# Minibinder mutations at the surface of a bacterial PIN domain nuclease

The binder covered a mostly helical surface of a bacterial PIN domain nuclease, where aromatic and aliphatic side chains lay among polar and positively charged ones. All structures and binding outcomes here came from computation, and none was tested experimentally.

Target sequence: MIYLTDTNVLLGAVYRADARYSSVQVAVHKLWASGHELQTTFQNFAEFWNVSTRPANRNGFGNTSAQTDTSLRYIESLFPLLPDSPDVYPVWRQLVAKYKVLGVQVHDARLVAAMIAHNVKHILTFNVTDFQRYTDEGIEVVNPATV

Starting binder, 94 residues: GETLKETLERLQNEVKALADKPDADKLAAIGKELKDATAKFGPDADKKTYDLLFEAFQAQQDLFLDFVELGADELIDEFEKFNKVFKDVLKKLN

This is the structural model for those sequences.
């Protein structure tokens, strides 16, 4: 099965000081051992870059662009990119209307739209509550800590 | 000769030794030897073999992340090759 790997999992996969690092290592180990594929999206890489370069006192990692580029190359080698699809926008447009999505919630809805467009059924994320309402769309929300 | 377990443990130690002196050619050679050694597995390889492969992967990951923290990235291309070998081996074990 293909799992969409959310940004918080990507961050936990590369930053060893992050509290989520060990949970991510175990989850990746178990999912790969079971023959699953872990993929991600352009949106997740863009968010990874944003958080990685954001100052530490503003909930970022305070890395330079050079450090972030190296870390992203590492993440790219582990988590292949789902390609962009013209089907994402129409699905997203229906989701935001159906679920009355507000503010920054639009970004989670866009990830779900990408999953639907690519027939990806599983999302690996620590933000379980933010995706729970989308289980009616046939997706399963998987917390790395429970793998 | 060496058992597969002994080979994987030796390769893991060789990866860890690169932390003191990075060497892209040695990392490439370790990746090739890992691929060759695991090509002898049938589809019935056990969980212990997978766990040893994952530990070798984590050792290379730790080495790479050490270089990222120092601002050195000379091994990234070879690490990408190792990751692809590792993923291919995992597919064969399943």
């Amino acid at each position: 099965m293909i799992y969409l790997t959310d940004t918080n999992v990507l961050l936990g996969a590369v930053y060893r000081a992050d509290a989520r690092y060990s949970s991510v290592q175990v989850a990746v180990h178990k999912l790969w051992a079971s023959g699953h594929e872990l993929q991600t999206t352009f949106q997740n890489f863009a968010e990874f870059w944003n958080v990685s370069t954001r100052p530490a006192n503003r909930n970022g990692f305070g890395n330079t662009s050079a450090q972030t580029d190296t870390s992203l190359r590492y993440i790219e080698s582990l988590f292949p990119l789902l390609p962009d699809s013209p089907d994402v926008y129409p699905v997203w447009r229906q989701l935001v209307a159906k679920y009355k999505v507000l503010g920054v919630q639009v970004h989670d809805a866009r990830l779900v739209a990408a999953m639907i467009a690519h027939n990806v059924k599983h999302i690996l994320t620590f933000n379980v509550t933010d995706f729970q309402r989308y289980t009616d769309e046939g997706i399963e929300v998987v917390n790395p800590a429970t793998v | 000769g060496e058992t597969l377990k002994e080979t994987l443990e030796r390769l893991q130690n060789e990866v860890k030794a690169l932390a003191d002196k990075p060497d892209a050619d040695k990392l490439a050679a370790i990746g090739k030897e890992l691929k060759d050694a695991t090509a002898k597995f049938g589809p019935d390889a056990d969980k212990k073999t997978y766990d040893l492969l994952f530990e070798a992967f984590q050792a290379q990951q730790d080495l790479f992340l050490d270089f990222v923290e120092l601002g050195a990235d000379e091994l990234i291309d070879e690490f990408e090759k190792f990751n692809k070998v590792f993923k291919d081996v995992l597919k064969k074990l399943n």

Initially, binder helices 3 and 4 lay across the target's H29, W32, Y74 and L78, while acidic binder residues paired with its R16 and R73. Each variant mutated the baseline, the best binder so far, and was compared with it.

## 1. F54M, Q61N and E80I

The F54M, Q61N, E80I variant was classed as reducing predicted affinity. In the baseline, binder F54 had rested against target H29 and W32, Q61 had hydrogen-bonded to target Y74 and the A13 backbone, and E80 had touched target S77. The variant could not be placed reliably, and no single mutation could be blamed.

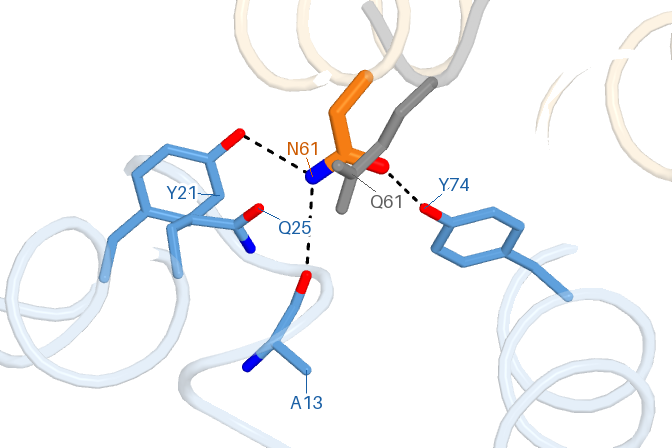
Q61N near target A13, Y21, Q25 and Y74, with the old side chain gray, the new one orange and target residues blue. Only one of the repeated predictions is pictured each time, with dashes for its possible hydrogen bonds; some don't hold up in repeat predictions, and the text doesn't count them.

## 2. Q58L

With Q58L present, the binder's hold was predicted to loosen. This helix 3 glutamine had only grazed target Q25. Leucine removed its hydrogen-bonding amide and left the binding position uncertain, which so faint a contact did not explain.

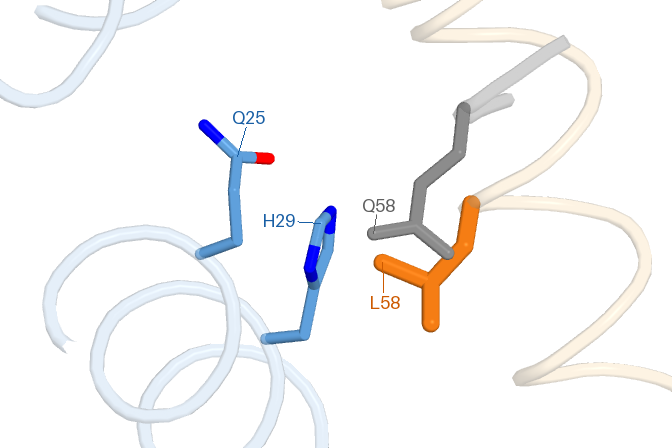
Q58L beside target Q25 and H29.

## 3. Y50F

For Y50F, the computed binding verdict was worse. The helix 3 tyrosine had leaned on target H29 and A33. Phenylalanine kept the ring without the hydroxyl, yet yielded no dependable model of the complex.

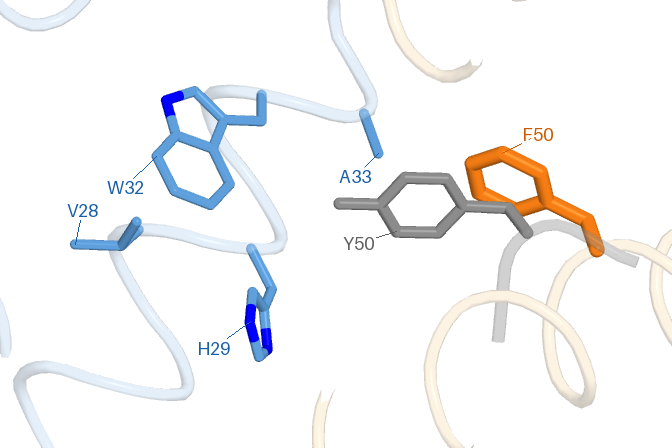
Y50F near target V28, H29, W32 and A33.

## 4. Y50I

Given Y50I, predicted binding stayed about level, although isoleucine made no consistent contact with target H29, A33 or anything else. Since it also lacked a hydroxyl, that group alone could not account for the Y50F result.

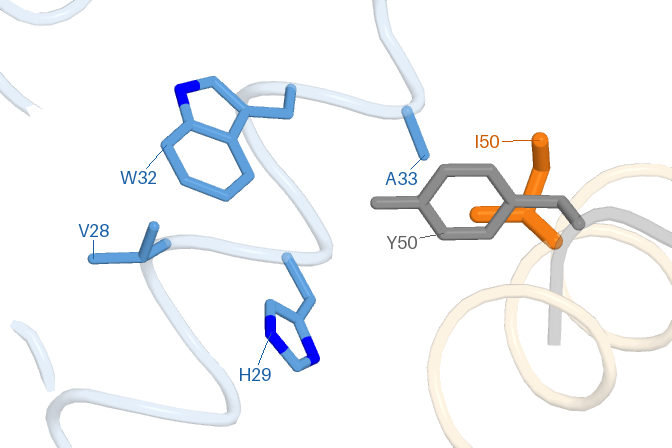
Y50I near target V28, H29, W32 and A33.

## 5. A39P and I76P

The predicted effect of A39P with I76P was strongly favorable. Position 39, in helix 2, made no lasting contact either way. In helix 4, proline gave up isoleucine's contacts with target T70 and R73. Meanwhile, binder Q60 and Q61 gained hydrogen bonds to target Y74 and Y21, respectively, and binder L75 met target T70. Proline disrupts helices, so either mutation might have reshaped the binder. This variant became the baseline.

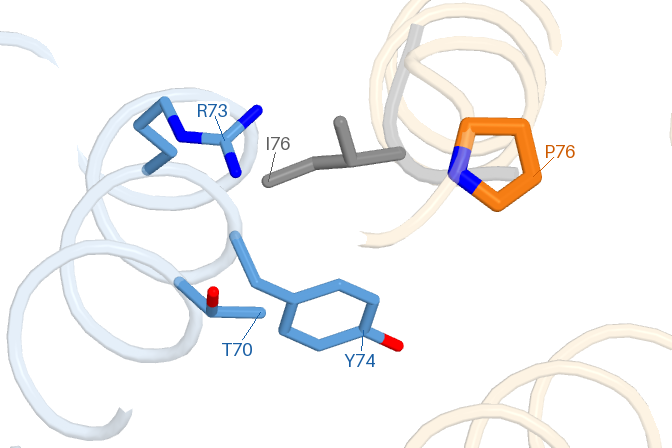
I76P near target T70, R73 and Y74.

## 6. Q61I and N83M

Following Q61I and N83M, the binder was expected to bind far less tightly, and its placement became unreliable. Binder Q61 had hydrogen-bonded to target Y21, Q25 and Y74, and N83 to target S77. Swapping both amides for hydrophobic groups plausibly left these polar partners unsatisfied.

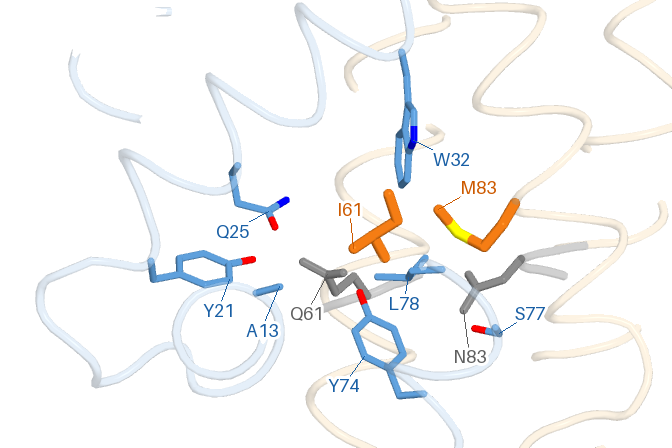
Q61I and N83M among target Y21, Q25, Y74 and S77.

## 7. L65A

L65A was classed as greatly enhancing predicted affinity. The helix 3 leucine had touched target V14, R16 and Y21, whereas alanine reached only R16. The binder shifted, and helix 2 engaged: D25 formed a salt bridge with target R73, A28 met target Y74, and K32 met target S77. Helix 3 lost some contacts, including those with target W32 and L78. The smaller side chain may have eased this move, though that would not make leucine unsuitable afterward. L65A was carried forward.

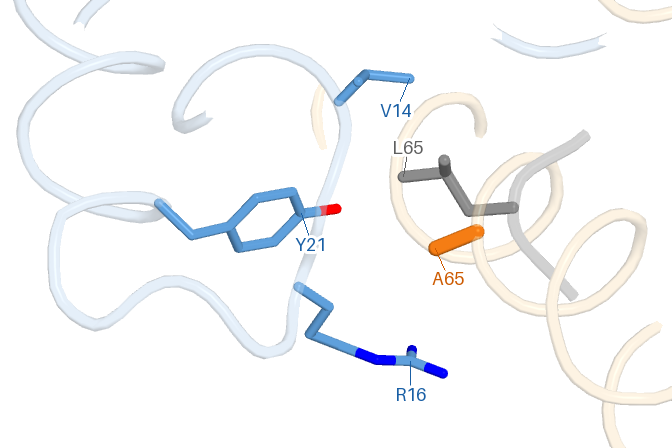
L65A beside target V14, R16 and Y21.

## 8. F54H, Q58V and D66N

With F54H, Q58V and D66N, the modelled hold was roughly unchanged. Histidine stayed against target V26 and H29, adding a hydrogen bond to H29, while valine, like glutamine, only brushed target Q25. Asparagine reduced a salt bridge with target R16 to a hydrogen bond, and binder E69 lost its bridge too. New hydrogen bonds from binder K35, T38 and Y50 may have compensated. The baseline stood.

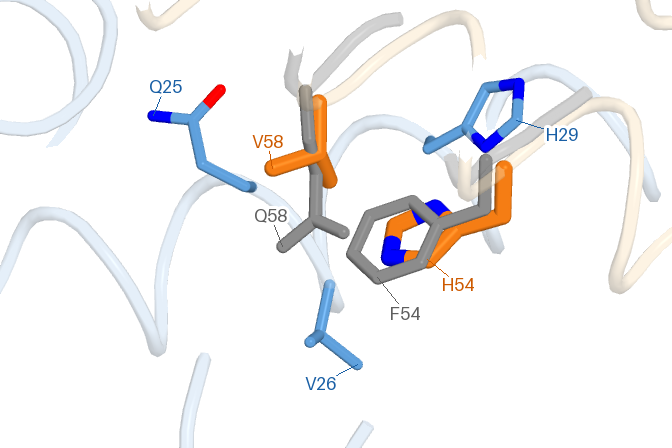
F54H and Q58V near target Q25, V26 and H29.

## 9. L53F

The verdict on L53F was much worse predicted binding. Leucine had skimmed target H29, and phenylalanine found no regular partner. The binder shifted and lost the helix 2 contacts with target R73, Y74 and S77. The bulkier ring perhaps disturbed how the binder's own helices fitted together.

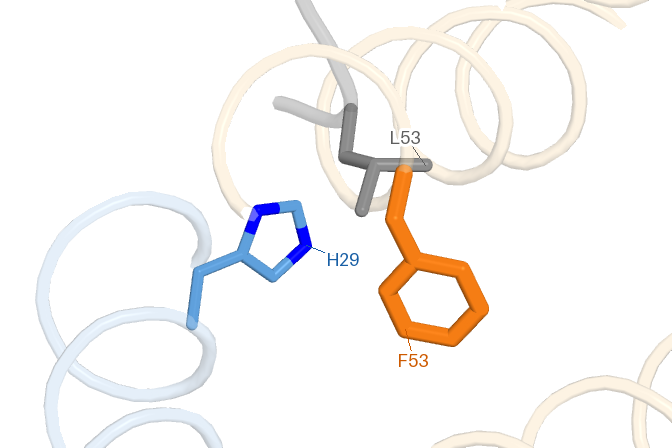
L53F near target H29.

## 10. L53E, Q61F and A65L

Given L53E, Q61F and A65L, computed binding dropped sharply, with no trustworthy placement. Binder L53 had scarcely met target H29, and A65 had touched target R16. Phenylalanine could not reproduce Q61's side-chain hydrogen bonds to target Y74 and the A13 backbone. That was one plausible cause, and a new charge at position 53 was another.

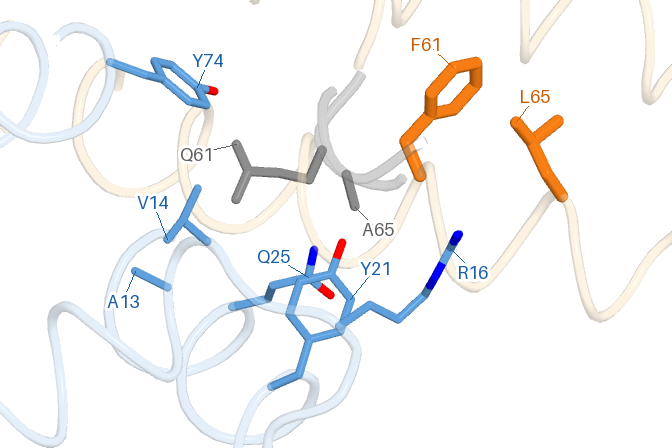
Q61F and A65L, overlaid on the earlier pose, near target A13, V14, R16, Y21 and Y74.

## 11. P39A, Q60F and A65L

Together, P39A, Q60F and A65L had a favorable effect on predicted binding. Restored L65 again covered target V14, R16 and Y21, which suited its larger hydrophobic surface. F60 traded a hydrogen bond to target Y74 for a glancing touch, and position 39 remained marginal. Binder P43 gained contact with target A33, and backbone hydrogen bonds linked binder A28 to target S77 and binder F54 to target H29. Credit could not be divided among the mutations, and all three entered the baseline.

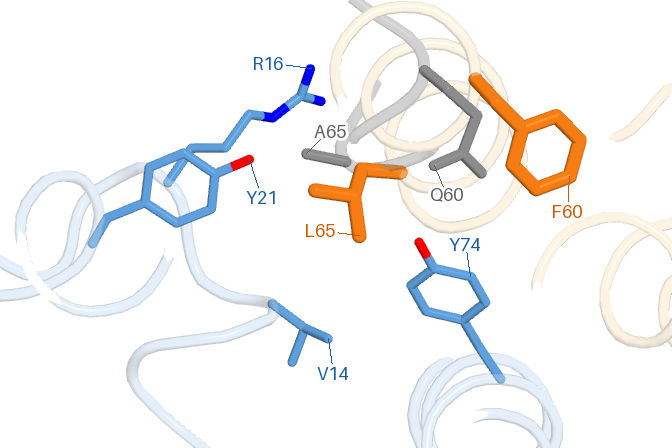
A65L and Q60F near target V14, R16, Y21 and Y74.

## 12. F60R, F64Y and D66S

After F60R, F64Y and D66S, the binder was predicted to bind less tightly. R60 lay more fully against target Y74, and Y64 kept phenylalanine's contacts with target T70 and Y74 while hydrogen-bonding to the T70 backbone. However, serine replaced a salt bridge to target R16 with a hydrogen bond, and binder F57 left target L78. Lost charge alone was a doubtful explanation, since the D66N variant had held level.

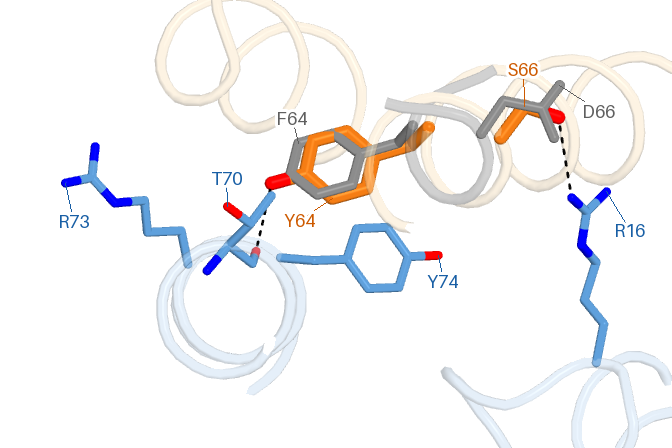
F64Y and D66S near target R16, T70, R73 and Y74.

## 13. P43I and F64Y

The P43I, F64Y pair was classed as greatly reducing predicted affinity. Isoleucine lost proline's contact with target A33, and tyrosine kept target Y74 but lost T70. The binder shifted, exchanging helix 2 contacts with target R73 and S77 for helix 4 contacts. Both F64Y variants had fared worse, hinting that the hydroxyl was unwelcome, but it was never tested alone.

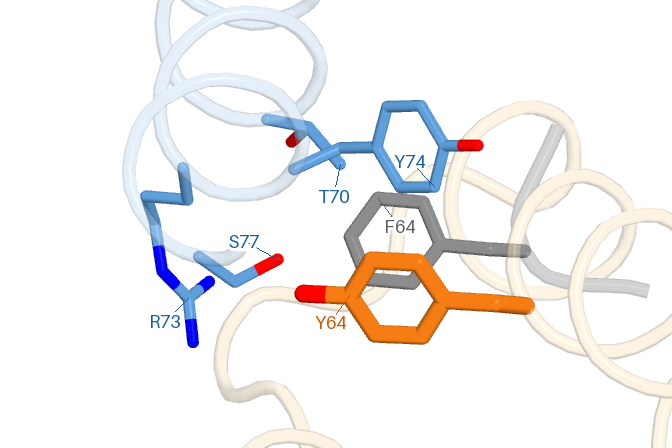
F64Y near target T70, R73, Y74 and S77.

## 14. Q58R

With Q58R, the predicted hold loosened considerably. Binder Q58 had by now been hydrogen-bonding to target Q25. Arginine hardly reached that residue, and the binder took a different pose. Its length or positive charge may have suited this spot poorly.

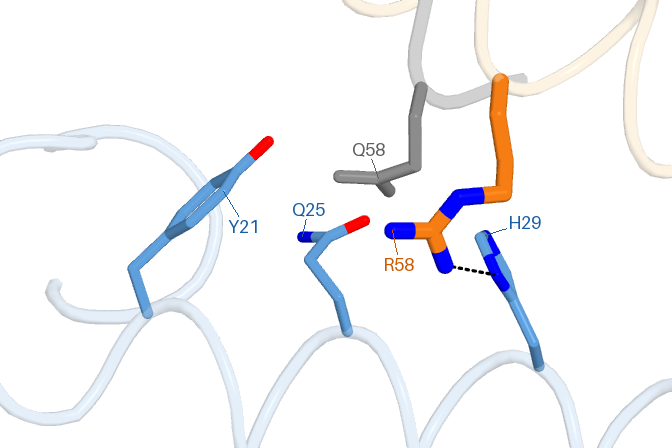
Q58R near target Y21, Q25 and H29.

## 15. T38I, Q58D and D62E

For T38I, Q58D and D62E, the modelled binding verdict was about steady. Isoleucine preserved threonine's contacts with target H29, W32 and A33, and glutamate preserved the salt bridge to target R16. D58 let go of target Q25, suggesting that this hydrogen bond was dispensable here. None was retained.

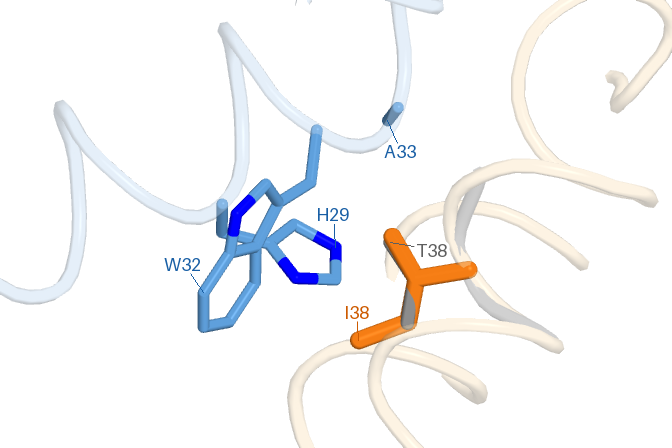
T38I against target H29, W32 and A33.

## 16. F54Y and Q61N

Given F54Y and Q61N, expected binding remained about level. Tyrosine matched phenylalanine's contacts with target Q25, V26 and H29. The shorter asparagine lost hydrogen bonds to target A13 and Q25 but kept those to Y21 and Y74, so a smaller amide apparently sufficed in this setting. The baseline was kept.

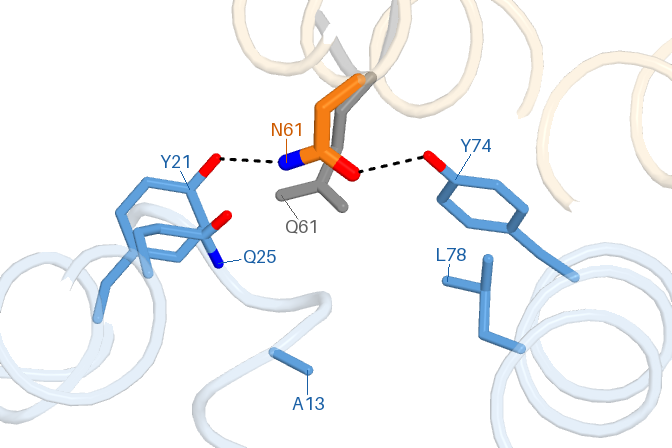
Q61N near target A13, Y21, Q25 and Y74.

## 17. K35D

The computed effect of K35D on binding was strongly unfavorable. The helix 2 lysine had lain against target W32 and L78. Aspartate made no stable contact, and the pose changed. Being short and negatively charged, it probably could not replace lysine's hydrocarbon stem on this hydrophobic patch.

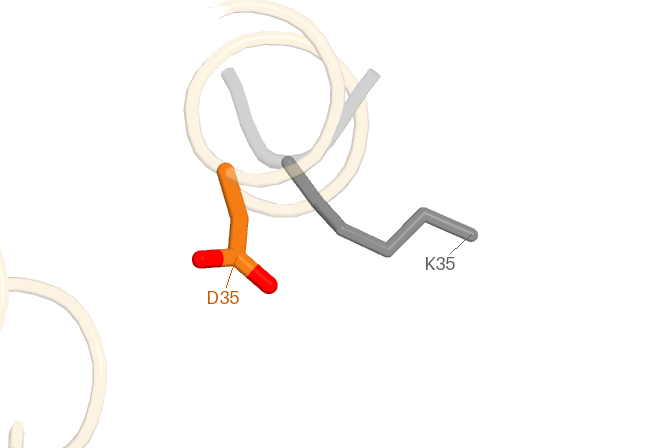
K35D, with the old binder overlaid on the new pose and no target residue close enough to draw.

## What the predictions favored

The best design came from variant 11, with a confidently modelled interface and far better predicted binding than the start. A39P and L65A had been reversed, leaving only Q60F and I76P, yet helix 2 had replaced helix 4 alongside helix 3 at the interface.

Final binder: GETLKETLERLQNEVKALADKPDADKLAAIGKELKDATAKFGPDADKKTYDLLFEAFQAFQDLFLDFVELGADELPDEFEKFNKVFKDVLKKLN

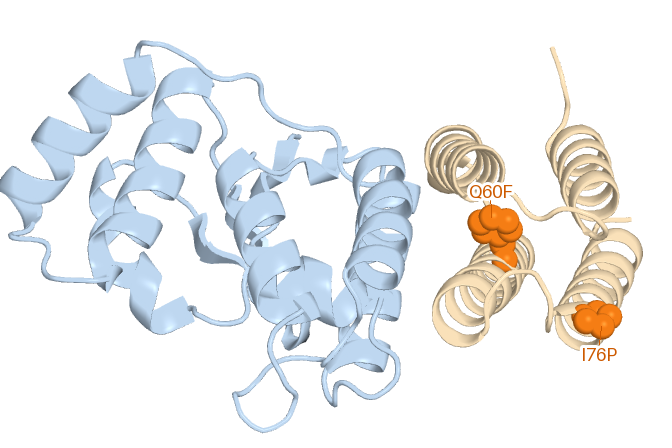
The final complex, with the target pale blue, the binder pale orange and side chains differing from the start as orange spheres.

The predictions favored an amide at binder position 61, facing target Y21 and Y74, and acidic residues at 62, 66 and 69 around target R16 and at 25 opposite target R73. Nonpolar contact came from binder K35 and F57 on target W32 and L78, and F64 on target T70 and Y74. An aromatic ring at 54 suited target V26 and H29, while position 65 accepted leucine or alanine depending on context.

The predictions argued against K35D, Y50F, L53F, Q58L and Q58R, each tested alone. Hydrophobic residues at 61 and tyrosine at 64 also looked best avoided, although that evidence came only from combined mutations.